Side-chain preferences of an antibody Fv against a beta/gamma crystallin domain

The surface covered by this antibody Fv combines beta strands bearing aliphatic, aromatic and polar side chains with loops that present a valine, an aspartate and a tryptophan. It belongs to a Streptomyces killer toxin-like beta/gamma crystallin domain-containing protein from Actinomycetes.

The target sequence is: MVLSALTTLAAAASLTVATTPQASAITQVTCGVRDDFALVYGHRLSDGDVDASYCWANAGETTWSGGYGLGWMHQLSSGNNVVQWHGDGRWQPDTPIAKWTIYSFPSFPGGVRIDGIKIY

The starting Fv is: VH: QVQLQQSGPRLVRPSQTLSLTCAISGDSISFIKDIKNWIRQSPSRGLEWLGYTAYWDRLYNDYAVSVKSRITVNPDTSRNQFTLQLNSVTPEDTALYYCARRDLFNPKDYWGQGTLVTVSS VL: QSALTQPASVSGSPGQSITISCTGTSSDIGDHDVVSWYQQHPDKAPKVLLYYVSNRASGVSSRFSGSKSGNTASLTISGLQAEDQADYHCSSREGNGKLVFGGGTKLTVL

Computed backbone of the complex, before any changes:
């Protein structure tokens, strides 16, 4: 314990780096009947019009490239997360979306662009 | 405005099946994650959630542990209704039964009028 | 007994503030911010007052406020009025959309 604390200070730089509890890295999950995940209701680039829910858990960021993934967002629910989305080449909004917040985009009937999600 | 109208028997004998129907009428409100619940209320147990049905991309159901072996909640989307069946009832199932419809994310709670069901011989 | 604990009754005089507690565990209240509060007058269905701990439902007076600390959520009614006399219920969520309710609190306005 004490030796671990001294090793943690010198190895704290390495144990802090090695404390890669990245097992909690952001992961796409099945939404189910839950409201605590970060959720995007939207549709794919390649076959637009079929709306679906996409959910993520755990802190981190993920982006997706290419034409057949989720591309257009109609609604975002932050759930138990502080979130931003990536779209039109930037992470937005500038101030991350607080927990338990719902964003919708009624001025954009086809949705807004999304190709990434970040959970803090 | 959405309205929920309950129907079903008010007296059920022990060991029989309690069946209630909740009919939904009014304008179609846009629910992202619509959930249809059955809840009961008694002086001794207060409000008690029994179960839900939700039909989104597929059918989702779940039930309270206390009744899980005896309960079924089913949608009837063609009639804009949903039902409760509670098997093998006892006098302890005597309660005021409510159906309720809500959005998973926002409480757009619409409740039926309540049906007092008595279980006795 | 319910999964969430509320006092059986509270009372107050007009103009005072009162607080109703709702205590659970980390798995239903502590780790979640999905507590709701309902008002129920005699012979009426419950009506939602607050959701997500502190958000007021449409048309609900700002005299109703909510908070959470640890495993306890609280409903505060300020400027107490006669029409506030009712039963008050809290709820939270267990995973997969399951609901759990408190035992209810009868508020008497003296």
């Amino acid at each position: 314990m004490v030796l671990s604390a001294l090793t943690t200070l010198a190895a704290a730089a390495s144990l802090t780096v090695a404390t890669t509890p990245q097992a909690s890295a952001i992961t796409q999950v099945t939404c189910g009947v839950r409201d605590d995940f970060a959720l995007v209701y939207g549709h794919r680039l390649s076959d637009g019009d079929v709306d679906a829910s996409y959910c993520w858990a755990n802190a981190g960021e993920t982006t997706w490239s290419g034409g057949y993934g989720l591309g257009w967002m109609h609604q975002l629910s932050s759930g138990n997360n502080v979130v931003q989305w990536h779209g039109d080449g930037r992470w937005q909004p500038d101030t991350p979306i607080a927990k338990w917040t719902i964003y919708s985009f009624p001025s954009f009937p086809g949705g807004v662009r999304i190709d990434g999600i970040k959970i803090y | 405005q959405v309205q929920l109208q309950q129907s079903g028997p008010r007296l059920v004998r022990p060991s029989q099946t309690l069946s209630l129907t909740c009919a939904i009428s009014g304008d179609s409100i846009s629910f992202i994650k619509d959930i249809k619940n059955w809840i009961r209320q008694s002086p001794s147990r207060g409000l008690e959630w029994l179960g839900y049905t939700a039909y989104w991309d597929r059918l989702y159901n779940d039930y309270a542990v206390s009744v899980k072996s005896r309960i079924t909640v089913n949608p009837d989307t063609s009639r804009n209704q949903f039902t409760l069946q509670l098997n093998s009832v006892t006098p302890e199932d005597t309660a005021l039964y409510y159906c309720a419809r809500r959005d998973l994310f926002n409480p757009k709670d619409y409740w039926g009028q309540g049906t007092l069901v008595t279980v006795s011989s | 007994q319910s999964a969430l604990t509320q006092p059986a009754s509270v009372s107050g005089s007009p103009g005072q503030s009162i607080t109703i507690s709702c205590t659970g565990t980390s798995s239903d209240i502590g780790d979640h911010d999905v507590v709701s509060w309902y008002q129920q007058h005699p012979d009426k269905a419950p009506k939602v007052l607050l959701y997500y701990v502190s958000n007021r439902a449409s048309g609900v007076s700002s005299r109703f406020s909510g908070s959470k600390s640890g495993n306890t959520a609280s409903l505060t009614i300020s400027g107490l009025q006669a029409e506030d006399q009712a039963d008050y219920h809290c709820s939270s969520r267990e995973g997969n959309g399951k609901l759990v309710f408190g035992g209810g609190t009868k508020l008497t306005v003296l």

All structures and binding effects here are computed, and experiments might show otherwise. Numbering is sequential along each chain. Binder residues are marked VH or VL, and unmarked residues are the target's. Each variant is built on, and compared with, the best design so far, called the baseline.

The first variant has tyrosine in place of VL Asp33 and isoleucine in place of VL Val34. Both original residues lie against Trp100, the aspartate also hydrogen bonding to it. With these changes, the target is predicted to be engaged better, and the variant becomes the baseline. Both new residues meet Trp100, and the isoleucine also reaches Asp35. Fuller burial of the indole may outweigh the lost hydrogen bond, though neither change can be credited alone.

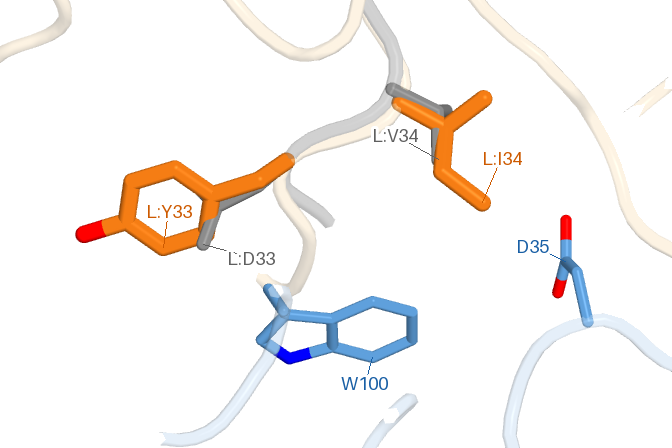
VL Tyr33 and VL Ile34 beside Asp35 and Trp100, with old side chains gray, new ones orange and target residues blue. Here and below, any dashes link polar atoms that lie close in one sampled model; only those that persist from model to model count as bonds in the text.

Tryptophan in place of VH Ile32, which contacts Tyr41 and Gln75, is expected to weaken binding. It keeps only the Tyr41 contact, and hydrogen bonds from VH Lys33 and VH Asn106 disappear, suggesting that the bulky ring displaces its neighbours.

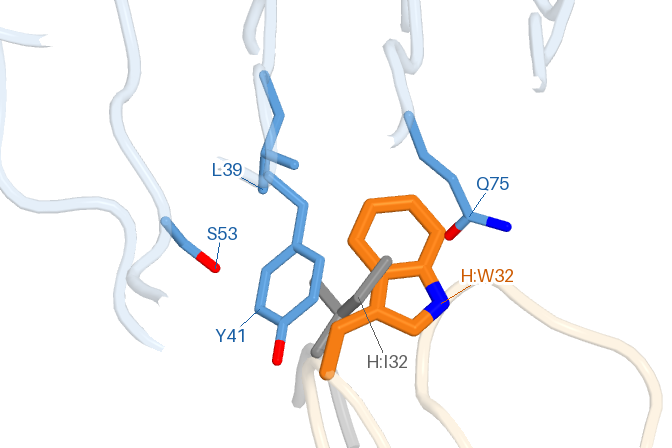
VH Trp32 near Leu39, Tyr41, Ser53 and Gln75.

Next, glutamate replaces VH Phe105, which rests on Asp35, Leu39 and Ser77; leucine replaces VH Asn106, hydrogen bonded to Gln75; and proline replaces framework VL Tyr51, which grazes Ile102. As long as these are included, the binder is predicted to underperform the baseline badly. No reliable pose emerges. A carboxylate near Asp35, a lost hydrogen bond or a distorted framework could each be responsible.

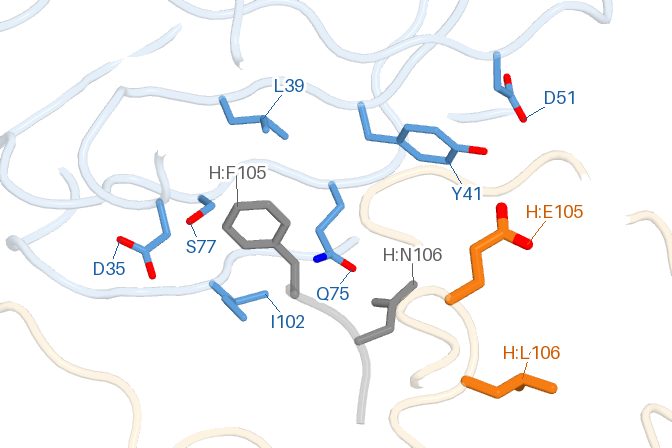
VH Glu105 and VH Leu106, overlaid on the baseline pose near Asp35, Leu39 and Gln75.

Another variant has proline in place of VH Ser30, at the edge of Tyr41, and aspartate in place of VL Tyr33, against Trp100. Its modelled complex is less tight than the baseline's. The aspartate hydrogen bonds to Trp100, but the pose shifts and bonds to Gly32 and Gln75 are lost, perhaps because proline constrains CDR-H1.

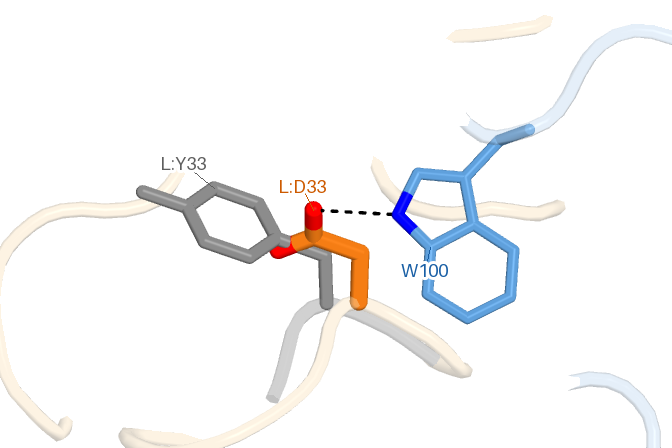
VL Asp33 beside Trp100.

Glycine then replaces VH Asp57, which brushes Thr30, and valine replaces VL Tyr52, which lies on Trp100 and Ile102. Put simply, the pair makes the binder stick far less tightly in the prediction. The Fv cannot be placed with confidence; lost aromatic packing or a looser CDR-H2 might be the cause.

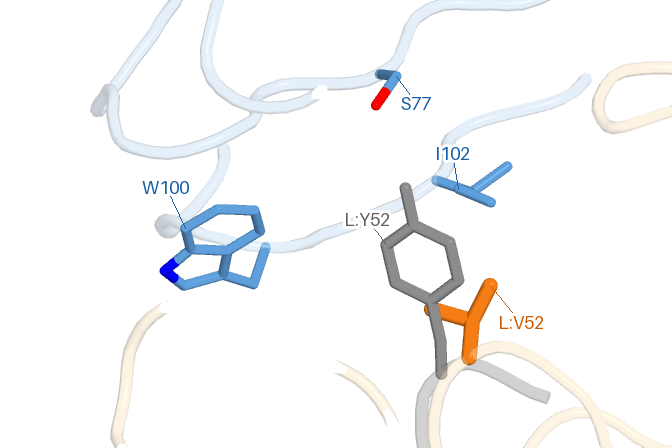
VL Val52, overlaid on the baseline pose near Ser77, Trp100 and Ile102.

Tyrosine in place of VH Trp56, which covers Gly32 and Val33, is combined with alanine in place of VL Tyr33, on Trp100, and aspartate in place of VL Gly97, just touching Val33. Given these changes, the variant is expected to fall far short of the baseline. The tyrosine keeps both contacts, but neither new VL residue holds the target steadily, and VL His32 leaves Trp100. Uncovering that indole probably contributes.

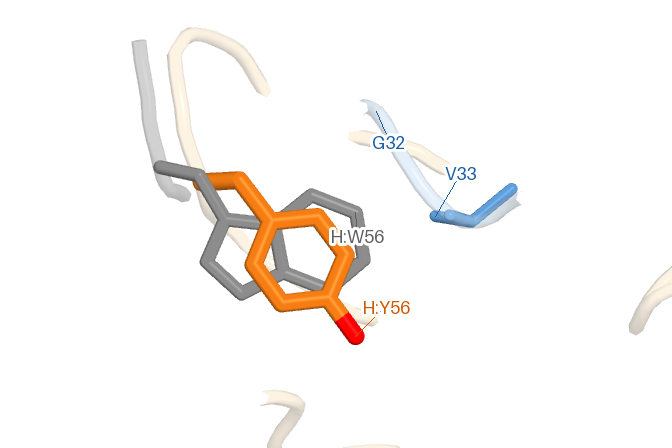
VH Tyr56 beside Gly32 and Val33.

Threonine next replaces VH Lys33, hydrogen bonded to the Gly32 backbone; histidine replaces VH Trp56, over Gly32 and Val33; and tyrosine replaces VH Phe105, on Asp35, Leu39 and Ser77. With all three in place, predicted engagement is far worse than the baseline's. There is no dependable pose, though the more polar rings may tolerate burial poorly.

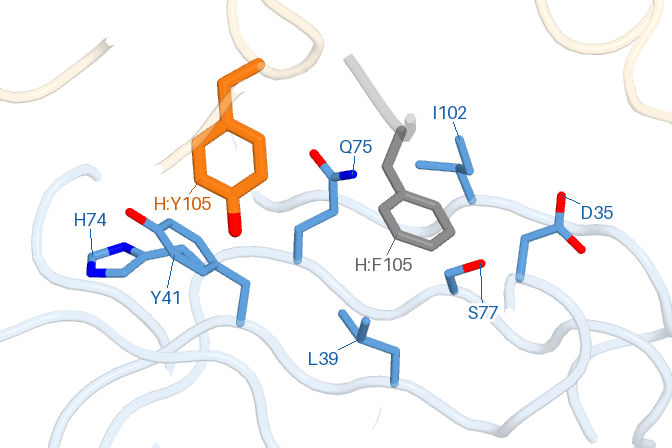
VH Tyr105, overlaid on the baseline pose near Asp35, Leu39 and Ser77.

Leucine in place of VL Asn96, which scarcely reaches Val33, is expected to weaken binding greatly. It gains contact with Arg34, while VH Asn106 releases Gln75 and VL His32 leaves Trp100. These differences do not readily explain so large a loss.

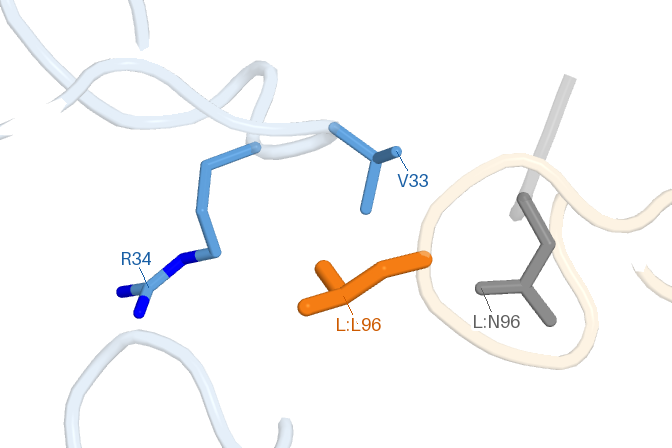
VL Leu96 beside Val33 and Arg34.

Tyrosine in place of VH Ile32, on Tyr41 and Gln75, is paired with aspartate in place of VL Tyr33, on Trp100. While it carries both, the binder is predicted to trail far behind the baseline. Its pose is uncertain, but the earlier tryptophan result suggests that large rings fit poorly at VH position 32.

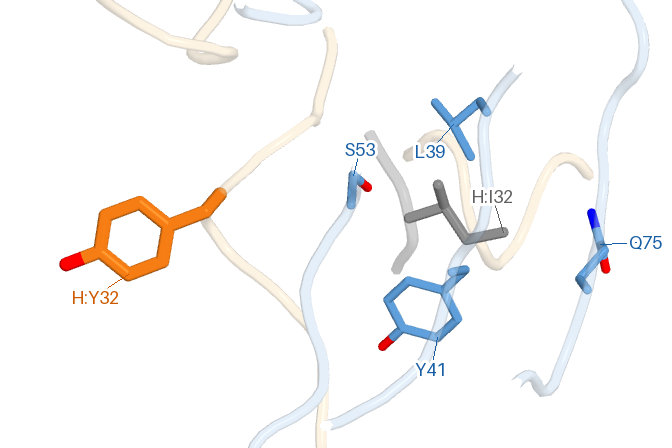
VH Tyr32, overlaid on the baseline pose near Tyr41 and Gln75.

Isoleucine then replaces VL Tyr51, which skims Ile102, and alanine replaces VL Tyr52, against Trp100 and Ile102. The computed complex is much weaker than the baseline's and has no trustworthy pose. Alanine presumably cannot fill the space the ring leaves, although the framework change may also matter.

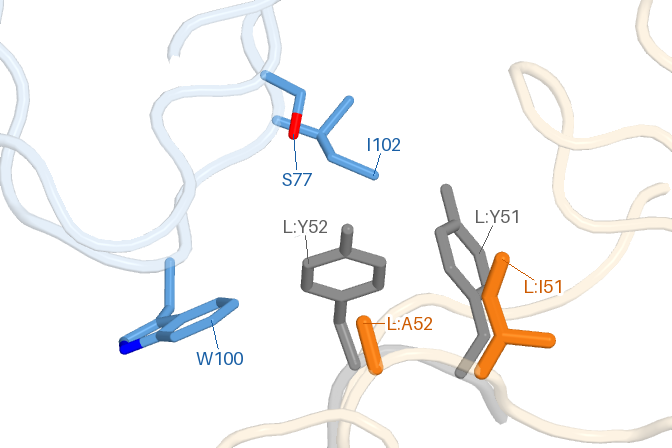
VL Ile51 and VL Ala52, overlaid on the baseline pose near Trp100 and Ile102.

Valine in place of VH Lys33 alters a residue that hydrogen bonds to the Gly32 backbone. In short, the binder is predicted to stick more tightly, and this variant becomes the baseline. The valine packs against target Val33, VH Ser30 bonds to Tyr41, and VH Trp56 trades Val33 for Cys31 and Ser53. A compact nonpolar residue probably suits this spot better than a flexible, charged one.

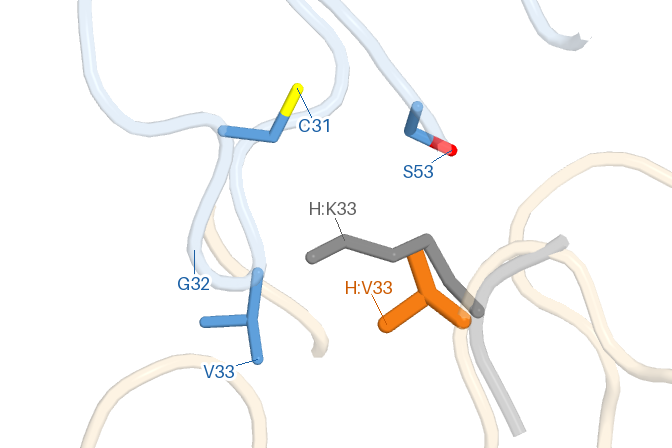
VH Val33 near target Cys31, Gly32, Val33 and Ser53.

Arginine next replaces VL Ile34, which contacts Asp35 and Trp100. Given this change, the variant is expected to fall short of the baseline. Arginine keeps both contacts and adds a salt bridge to Asp35, but VL Arg93 no longer packs there. The two arginines may compete for one carboxylate, leaving the cost of desolvation unpaid.

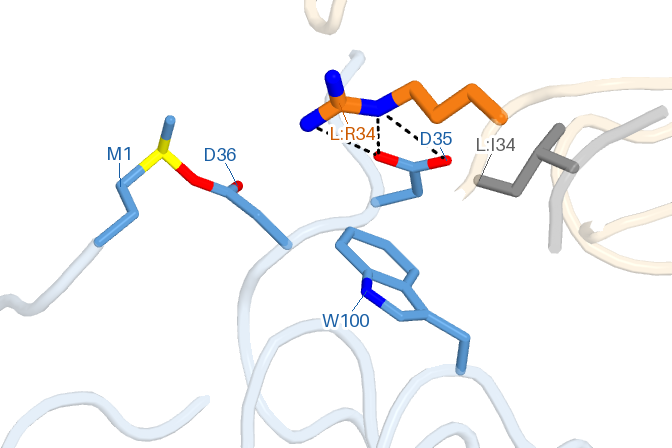
VL Arg34 near Asp35, Asp36 and Trp100.

Leucine is then placed at VL Tyr52, whose ring meets Trp100 and Ile102. With this change alone, modelled engagement is far worse than the baseline's, and no pose is convincing. Hydrophobicity is apparently insufficient here; the flat ring, its hydroxyl or both seem necessary.

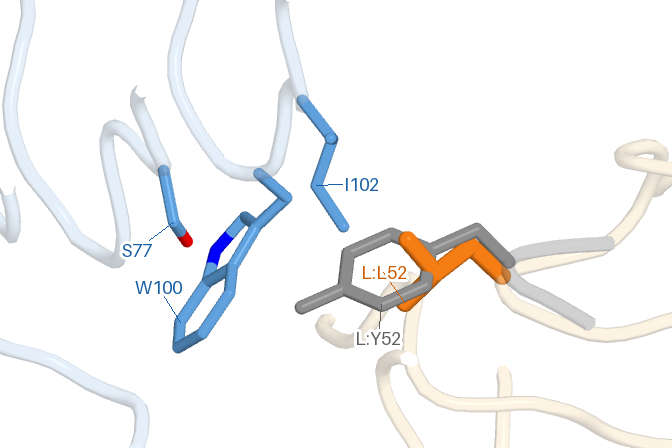
VL Leu52, overlaid on the baseline pose near Ser77, Trp100 and Ile102.

Phenylalanine replaces VH Ser30, now hydrogen bonded to Tyr41; leucine replaces VH Ile32, on Leu39 and Tyr41; and tyrosine replaces VH Asp57, on Thr30. The combination is expected to weaken binding sharply. Packing against Tyr41 and Thr30 persists, but the hydrogen bond and the Leu39 contact vanish, which may explain part of the decline.

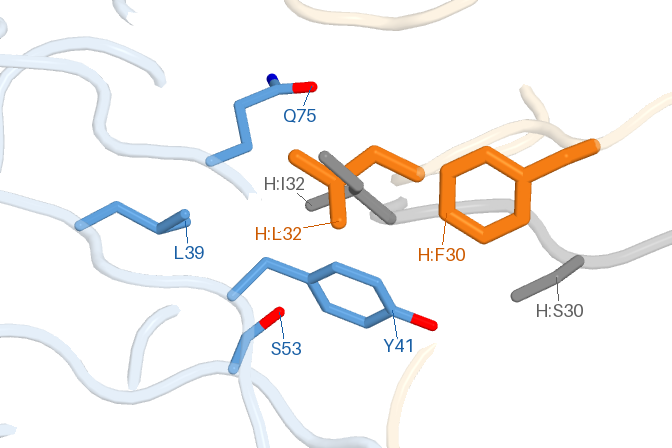
VH Phe30 and VH Leu32 near Leu39 and Tyr41.

Threonine replaces VH Phe31, which has no stable target contact; aspartate replaces VL Tyr33, on Trp100; and serine replaces VL Arg93, salt bridged to Asp35. As long as all three are included, the binder is predicted to outbind the baseline, and they are retained. In a shifted pose, VH Thr31 and VH Val33 take over Tyr41 from VH Ser30 and VH Ile32. VL Asp33 hydrogen bonds to Trp100, while VL Ser93 makes no lasting contact. The gain may come from this reseating and cannot be assigned to one change.

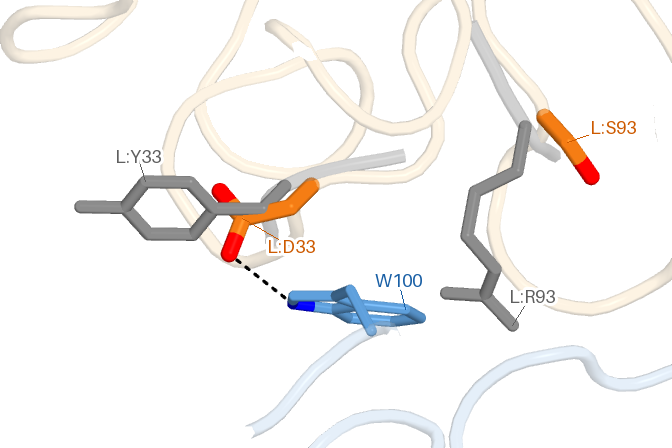
VL Asp33 and VL Ser93, shown with Trp100.

This variant is the best overall, with predicted binding far better than that of the starting Fv. Its sequence is: VH: QVQLQQSGPRLVRPSQTLSLTCAISGDSISTIVDIKNWIRQSPSRGLEWLGYTAYWDRLYNDYAVSVKSRITVNPDTSRNQFTLQLNSVTPEDTALYYCARRDLFNPKDYWGQGTLVTVSS VL: QSALTQPASVSGSPGQSITISCTGTSSDIGDHDIVSWYQQHPDKAPKVLLYYVSNRASGVSSRFSGSKSGNTASLTISGLQAEDQADYHCSSSEGNGKLVFGGGTKLTVL

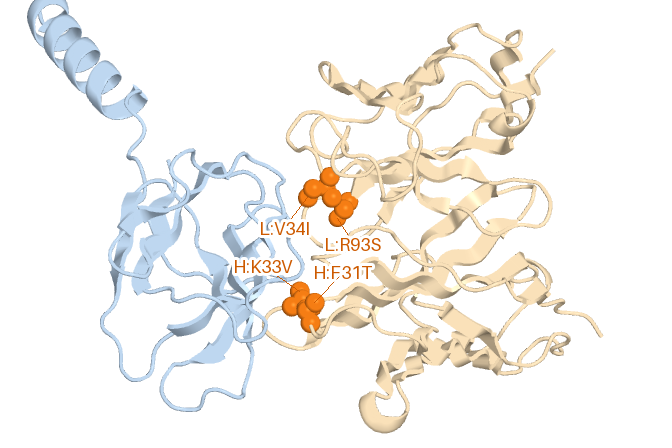
The final complex, with the target pale blue, the binder pale orange and side chains that differ from the start as orange spheres.

The predictions favor aromatic residues at the core of the interface: VH Phe105 over the strands around Leu39, Ser77 and Ile102, VH Trp56 and VH Tyr60 over Gly32 and Val33, and VL Tyr52 against Trp100. Of these, only VL Tyr52 is tested alone. They also favor compact side chains near Tyr41, namely valine at VH 33 and, in combination, threonine at VH 31. In the best design, VL Ile34 and VL Asp33 flank Trp100, although that aspartate also appears in weaker variants, and Asp35 pairs with VH Arg102 and VL Tyr52.

The predictions disfavor aliphatic replacements for VL Tyr52, large rings at VH 32, arginine at VL 34 and leucine at VL 96. More polar replacements for VH Trp56 and VH Phe105 also appear unfavorable, although that evidence comes only from combined changes.